A minibinder against thiopurine S-methyltransferase

The binder covers a broad surface of thiopurine S-methyltransferase from Pseudomonadota, taking in tryptophans and arginines near the N-terminus, a hydrophobic patch and a proline-rich loop. The binder has 91 residues, with contacts coming from three helices and a loop. Every structure and binding outcome described here comes from computational prediction rather than measurement.

Target sequence: MNMDTDYWRERWARSETGFHQKEINPHLQRFWSALNLTSGSRVFVPLCGKSRDMLWLRAQGHEVVGVEISPLAVEAFFAESGLHASVTKHDTFSIYQTEGIRLYCGDFFQLTSEDMAGVSAVFDRASLIALPPSMRSAYAAHMQTILVSGVNTLLVTFDYPQHEMQGPPFSVKEPEVRALYEKMGEVRLLNSADILDQEPRFRDKGITQLQENIFLVTHNPR

Starting binder sequence: MSKVTPEGRRRAYSLLFRAFSLAYMLSEYADDDEYLRSLVKEAERKADELEEGEVKNDDEVEEMARELNELIEALEELRDIYEAIRDAARS

Co-folded model of the target and the binder:
């Protein structure tokens, strides 16, 4: 593709605030804290590239387990965070380890229950909503296969008229969340708020409403 | 046999997951990029084909995999371009 420099400069200027200013939701932080997880609890972040979520969870005292398929994204994460990681090979993964973070570089669908040993909670702010409708069942099924009963997932979705914006992030409404998890666990809606005024990037695309829903999904024993 | 195996289906889902992970990351600073939107549309079409049973056997999975790898390479090139512009703007 042959794009000139002025084209890319214009695009950078429009995206700069979103690129540098994206922060973790304070309501999400409050609900996470309300789970009363013990210090040192192991927490899984399924889609974690340059995720500020892992650093925040580490700062809360967790042992963070993540997965990211792109080696460049993994290396950028450690370089930008100022963390140094040792790297080992395990099956199809390269595992980047530092104090409080274990990052599997490889394919989410190749993670096993052994890889998830000791995980007591999942922080899903950016994984389910990255996926179009036809992939969500496979994602949820694999997650439930690799996690033990009793694990809590804090799940964030958006609810907006899908025809008003092409995802990702996609609109994943409450009935679909319940359908995805109903056979494997209990779904509780913790918070629902219109955040459109706080998201000018989405409003500028013509979205008429943007609900942020926060769910607690508890994997029940059977 | 000529049917899609569980391994073939998993491989296609893995490539799709990678494509959408890249697309979501890019959407944080390139969400109005028409090229990105065209790549996402193509990935969605392939996800629909897989889910709807339009991929009949593992040979067709291999063809989808080749197409998905090309799409992933395009997404990675687009990411590299935006990161280079970001680095230049910071210096």
């Amino acid at each position: 593709m042959n794009m000139d420099t002025d084209y890319w400069r214009e695009r950078w200027a429009r995206s700069e605030t979103g690129f540098h200013q994206k922060e973790i939701n304070p309501h999400l932080q409050r609900f996470w804290s309300a789970l009363n997880l013990t210090s040192g609890s192991r927490v899984f972040v399924p889609l974690c590239g340059k995720s500020r979520d892992m650093l925040w969870l580490r700062a809360q005292g967790h042992e963070v387990v993540g997965v990211e398929i792109s080696p460049l994204a993994v290396e950028a994460f450690f370089a930008e965070s100022g963390l140094h990681a040792s790297v080992t090979k395990h099956d199809t993964f390269s595992i980047y380890q530092t104090e409080g973070i274990r990052l599997y570089c490889g394919d989410f669908f190749q993670l096993t229950s052994e890889d998830m040993a000791g995980v007591s909670a999942v922080f899903d702010r950016a994984s389910l909503i990255a996926l179009p409708p036809s992939m969500r069942s496979a994602y949820a099924a694999h997650m439930q296969t690799i996690l033990v009963s009793g694990v809590n997932t804090l799940l964030v979705t958006f609810d907006y008229p899908q025809h008003e914006m092409q995802g990702p992030p996609f609109s994943v409404k409450e009935p679909e969340v319940r359908a995805l998890y109903e056979k494997m666990g209990e779904v509780r809606l913790l918070n629902s708020a219109d955040i459109l005024d706080q998201e000018p990037r989405f409003r500028d695309k013509g979205i008429t409403q943007l609900q942020e829903n926060i769910f607690l999904v508890t994997h029940n024993p059977r | 046999m000529s049917k899609v195996t569980p391994e073939g289906r998993r491989r296609a889902y893995s490539l799709l997951f990678r494509a959408f992970s890249l697309a979501y990351m890019l959407s944080e600073y390139a969400d109005d990029d028409e090229y990105l939107r065209s790549l996402v549309k193509e990935a969605e079409r392939k996800a629909d084909e897989l889910e709807e049973g339009e991929v009949k056997n593992d040979d067709e999975v291999e063809e989808m995999a080749r197409e998905l790898n090309e799409l992933i390479e395009a997404l990675e090139e687009l990411r590299d371009i935006y990161e280079a512009i970001r680095d230049a703007a910071r210096s």

Each round adds mutations to the incumbent, the best design so far, and is judged against it. All mutations are in the binder.

Round 1. With F17L in helix 1 and I81Y in helix 3, predicted binding is essentially unchanged. Binder Phe17 lies in the target's hydrophobic patch of Phe108, Phe109, Leu131, Met135 and Tyr139, whereas leucine settles against target Leu47 and Ile69. Binder Tyr81 only grazes target Trp8, which isoleucine packed against. The new nonpolar contacts may offset the losses, and the starting design remains the incumbent.

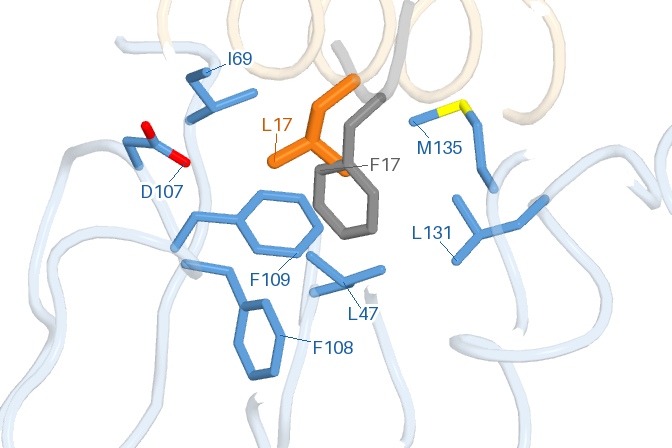
F17L near target Leu47, Ile69, Phe108 and Phe109, with the old side chain gray, the new one orange and target residues blue. Throughout, dashed lines are the polar contacts of just the one model drawn; only those that persist from model to model count as bonds in the text.

Round 2. R18K, F20V, V40E and Y82V together are predicted to destabilize the complex severely. In helix 1, Lys18 still meets target Ile69, but Val20 cannot reach target Phe170 as phenylalanine did. Glu40 in helix 2 puts a charge against target Pro168, and Val82 in helix 3 loses the hydrogen bond to target Arg11. Poorer nonpolar packing is a plausible cause, though no single mutation can be blamed.

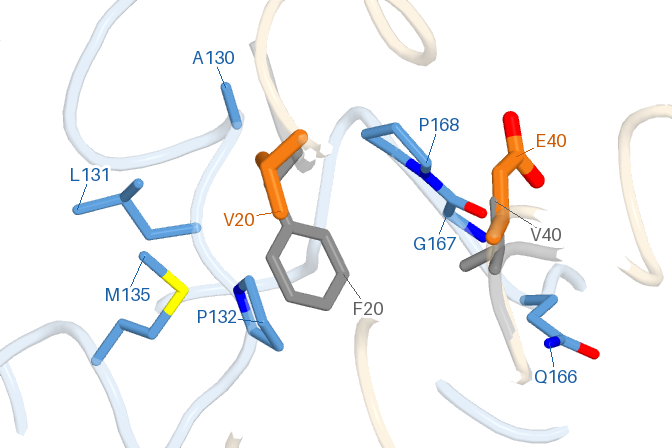
F20V and V40E beside target Leu131, Pro132, Met135, Gln166 and Pro168.

Round 3. Predicted affinity falls steeply with F17E, E44K, E51L and A89G. No reliable pose emerges, so the new contacts are unknown. The original binder residues touch the hydrophobic patch, Phe170, Ser134 and Trp12 of the target, respectively. Burying a carboxylate at position 17 is probably costly, but the other mutations may contribute.

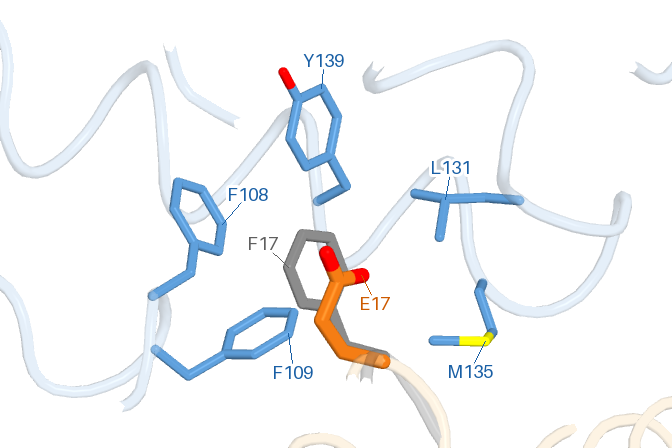
F17E, laid onto the earlier design's pose, among target Phe108, Phe109, Leu131, Met135 and Tyr139.

Round 4. The conservative pair R45K and I85L leaves predicted affinity about level. Position 45 in helix 2 makes no lasting target contact with either side chain. In helix 3, Leu85 keeps target Trp8 but gives up Trp12, at no evident cost. The pair is not retained.

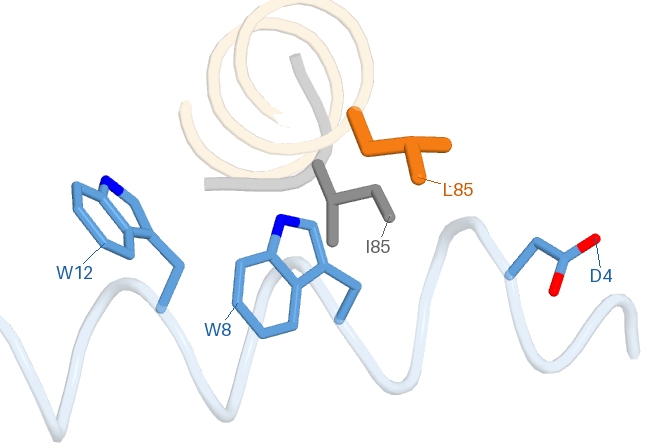
I85L next to target Trp8 and Trp12.

Round 5. R79K and R90Y, both in helix 3, make little difference to predicted binding. Binder Arg79 only brushes target Ser70, and lysine finds no steady partner. Binder Tyr90 trades a glancing contact with target His20 for packing against Trp12, which is not enough to displace the incumbent.

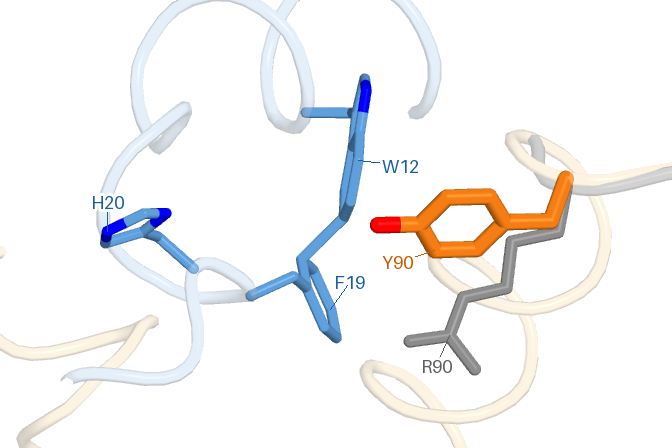
R90Y near target Trp12, Phe19 and His20.

Round 6. Predicted affinity decreases with S27D, E28Y, A89L and R90Q. In helix 1, Asp27 forms salt bridges with target Arg201 and Lys205 in place of serine's hydrogen bonds to Arg201 and the Pro168 backbone, while Tyr28 spreads over target Ser15, Gly18 and Phe19. In helix 3, Leu89 moves from target Trp12 to Trp8 and Arg9, and Gln90 meets Trp12. Binder Tyr29 loses target Phe19, so the added contacts may come at the expense of the original fit.

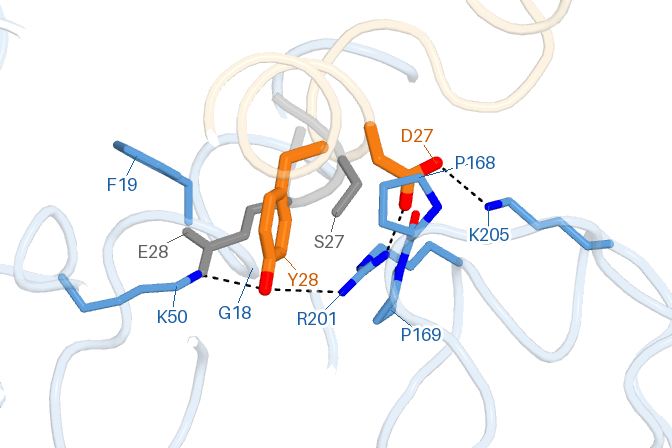
E28Y and S27D among target Gly18, Phe19, Pro168, Arg201 and Lys205.

Round 7. A47M and R90N are predicted to diminish binding sharply. Binder Ala47 in helix 2 sits just off target Pro132, Ser134 and Met135, and methionine presses on Pro132. Asn90 has no stable contact, where arginine had little. Binder Tyr13 and Glu44 lose target Phe109 and Phe170, respectively, suggesting that the longer side chain wedges the surfaces apart.

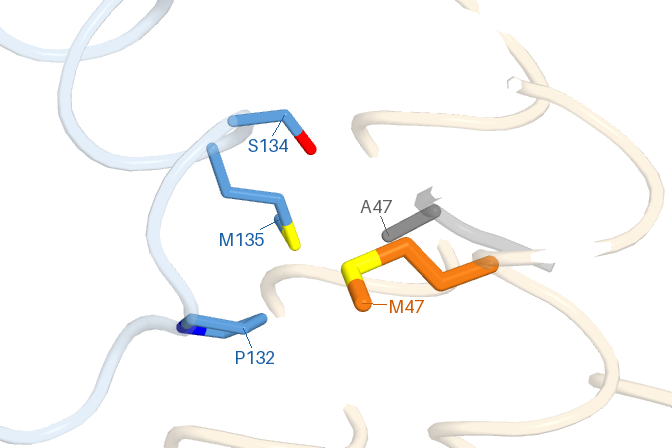
A47M facing target Pro132, Ser134 and Met135.

Round 8. Predicted binding holds roughly steady under F17Y, R18Q, D31E and Y35L. Binder Tyr17 keeps most of the hydrophobic patch and adds a hydrogen bond to target Ser127. Gln18 still rests on target Ile69, Glu31 in the loop preserves the salt bridge to target Arg201, and position 35 in helix 2 still has no steady contact. Binder Asp32 loses its salt bridges to target Arg11 and Arg14, perhaps cancelling any gain. The incumbent stands.

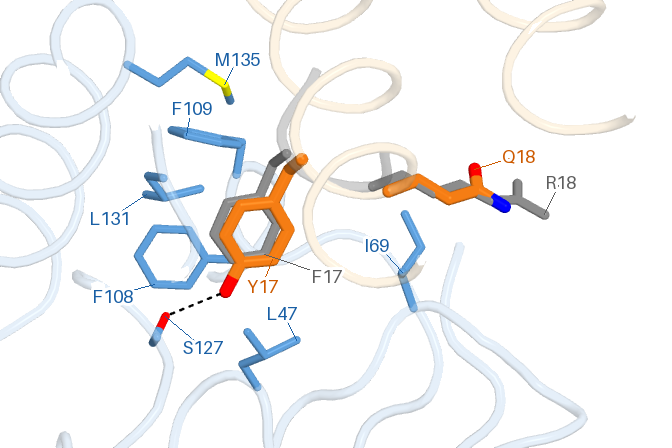
F17Y and R18Q near target Ile69, Phe108, Phe109 and Ser127.

Round 9. With R10K, R18Q, R79E and I85L, predicted affinity rises. In helix 1, Lys10 skims target Phe109 and Gln110 as arginine did, and Gln18 keeps target Ile69. Leu85 packs against target Trp8 and Trp12, as isoleucine did. The clearest gain is at binder Glu79, which hydrogen-bonds to target Ser70 and lies against Leu72. R18Q and I85L have each appeared in neutral sets, making R79E a likely but unproven contributor. All four mutations pass into the new incumbent.

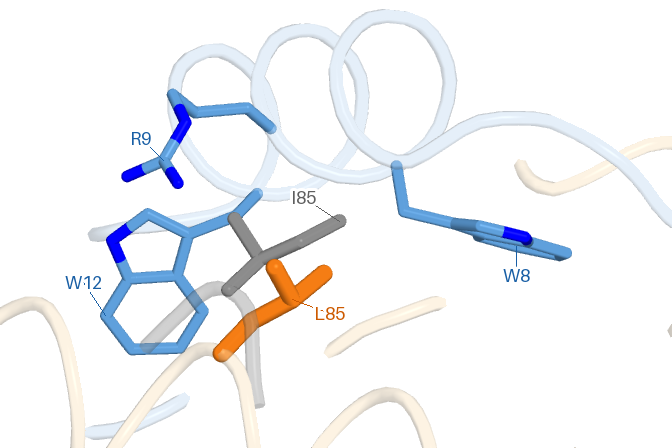
I85L alongside target Trp8, Arg9 and Trp12.

Round 10. Y29S, D33N, Y82F and L85V leave predicted binding much as it was. Ser29 in helix 1 nearly loses target Phe19, and Asn33 in the loop exchanges a salt bridge to target Arg11 for packing on Trp8 and Trp12. Binder Phe82 shifts from target Trp8 to Trp12, and Val85 leaves both for Ala13. This region seems to accept alternative packing, and the set is dropped.

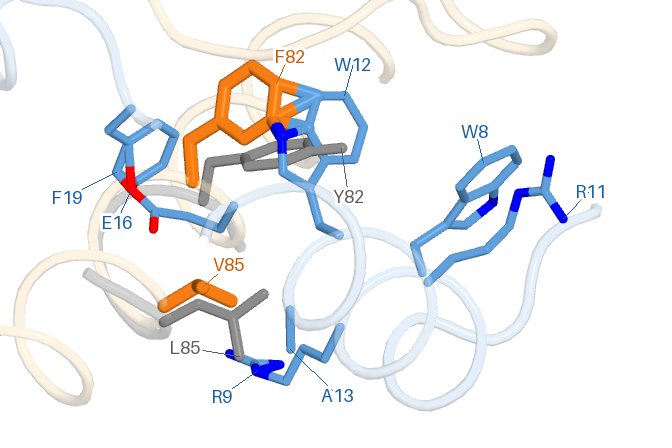
L85V and Y82F near target Trp8, Trp12 and Ala13.

Round 11. E28H and R86Y produce no clear shift in predicted affinity. Binder position 28 remains at the fringe, near target Gly18. In helix 3, Tyr86 keeps target Phe19 but loses Trp12 and the salt bridge to Glu80. It also removes a positive charge near target Lys50, so the effects may balance. Neither mutation is kept.

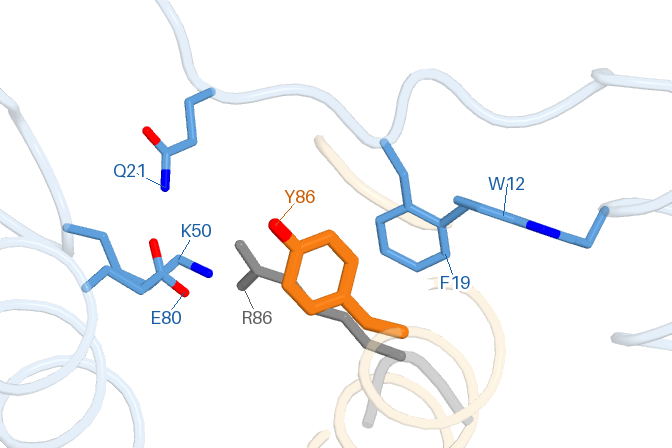
R86Y among target Trp12, Phe19, Lys50 and Glu80.

Round 12. Predicted binding is greatly reduced by F20R and A23S in helix 1. The variant cannot be placed with confidence. In the incumbent, Phe20 packs against target Pro132, Met135 and Phe170, and Ala23 lightly touches target Pro168. Arginine is a poor chemical match for that nonpolar site, and round 2 also points to a need for Phe20, although neither round isolates it.

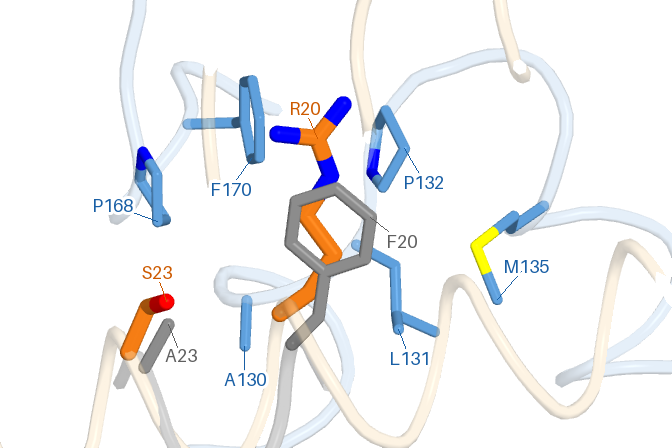
F20R and A23S near target Pro132, Met135, Pro168 and Phe170.

Round 13. S14G and F17Y in helix 1 are predicted to stabilize the complex. Glycine gives up serine's hydrogen bond to target Asp107. Binder Tyr17 releases target Leu47 and Met135, keeps the rest of the patch and again bonds to Ser127. Binder Tyr13 regains target Phe109, and binder Asp48 regains a hydrogen bond to target Ser134. Since F17Y brought no net gain with its companions in round 8, glycine may help by letting the helix settle. Both mutations join the incumbent.

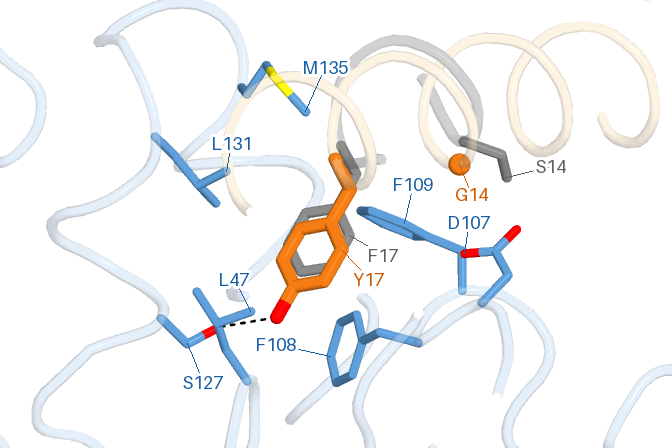
F17Y and S14G beside target Asp107, Phe108, Phe109 and Ser127.

Round 14. G14A and Q18E send predicted affinity down markedly. Binder Ala14 now packs against target Asp107, and Glu18 keeps target Ile69, while the bond from binder Asp48 to target Ser134 disappears. Crowding at position 14, or an acid placed against a nonpolar residue, could be responsible. Serine was accommodated at 14 earlier, however, and the contacts do not explain so large a drop.

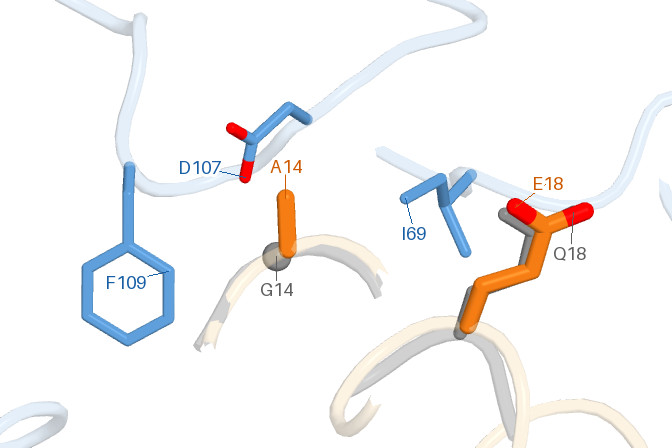
G14A and Q18E near target Ile69, Asp107 and Phe109.

Round 15. Y29M, D31N, E44D and A89V are predicted to diminish binding. Binder Met29 keeps target Phe19 but exchanges Ser15 and Gly18 for Trp12, while Val89 stays on Trp12. The neutral Asn31 forfeits the loop's salt bridge to target Lys205, and the shorter Asp44 in helix 2 falls short of target Phe170. These losses plausibly add up, and the incumbent is retained.

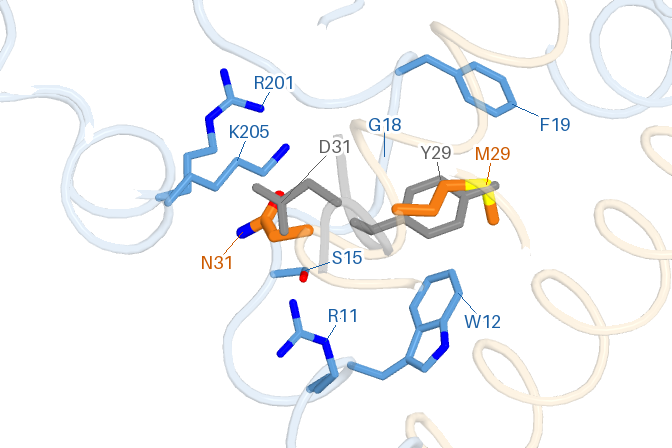
D31N and Y29M among target Trp12, Ser15, Phe19, Arg201 and Lys205.

The best design is that of round 13, which carries R10K, S14G, F17Y, R18Q, R79E and I85L. Its interface is modelled with confidence, and its predicted binding is improved over the start.

Final binder sequence: MSKVTPEGRKRAYGLLYQAFSLAYMLSEYADDDEYLRSLVKEAERKADELEEGEVKNDDEVEEMARELNELIEALEELEDIYEALRDAARS

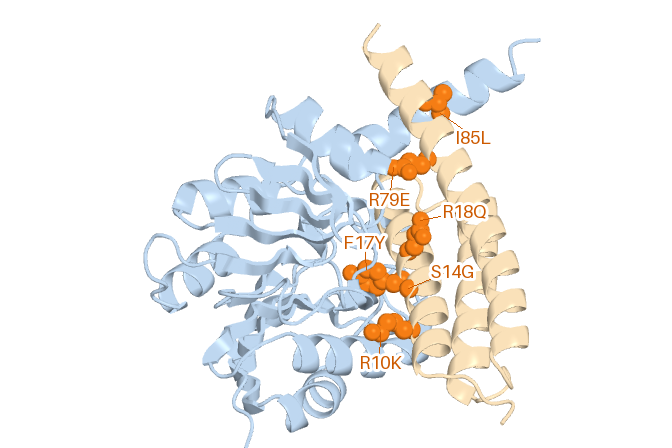
The whole final complex, with the target pale blue, the binder pale orange and side chains that differ from the start as orange spheres.

Because mutations always came in groups, the preferences at single positions are inferences. The predictions favor an aromatic face on binder helix 1: Tyr13 on target Phe109 and Met135, Tyr17 in the hydrophobic patch with its hydroxyl on Ser127, Phe20 against Pro132, Met135 and Phe170, and Tyr24, never varied, against Ile129, Pro168 and Pro169. Around this core, they favor glycine at binder position 14, glutamine at 18, a small residue at 47, and glutamate at 44 and 79. Acidic binder residues at 31 to 33 complement the target's arginines and Lys205, though individual salt bridges can be lost, and packing on target Trp8 and Trp12 tolerates some variation. The predictions argue against an acid at binder positions 17, 18 or 40, a small or charged replacement for Phe20, and added bulk at 47.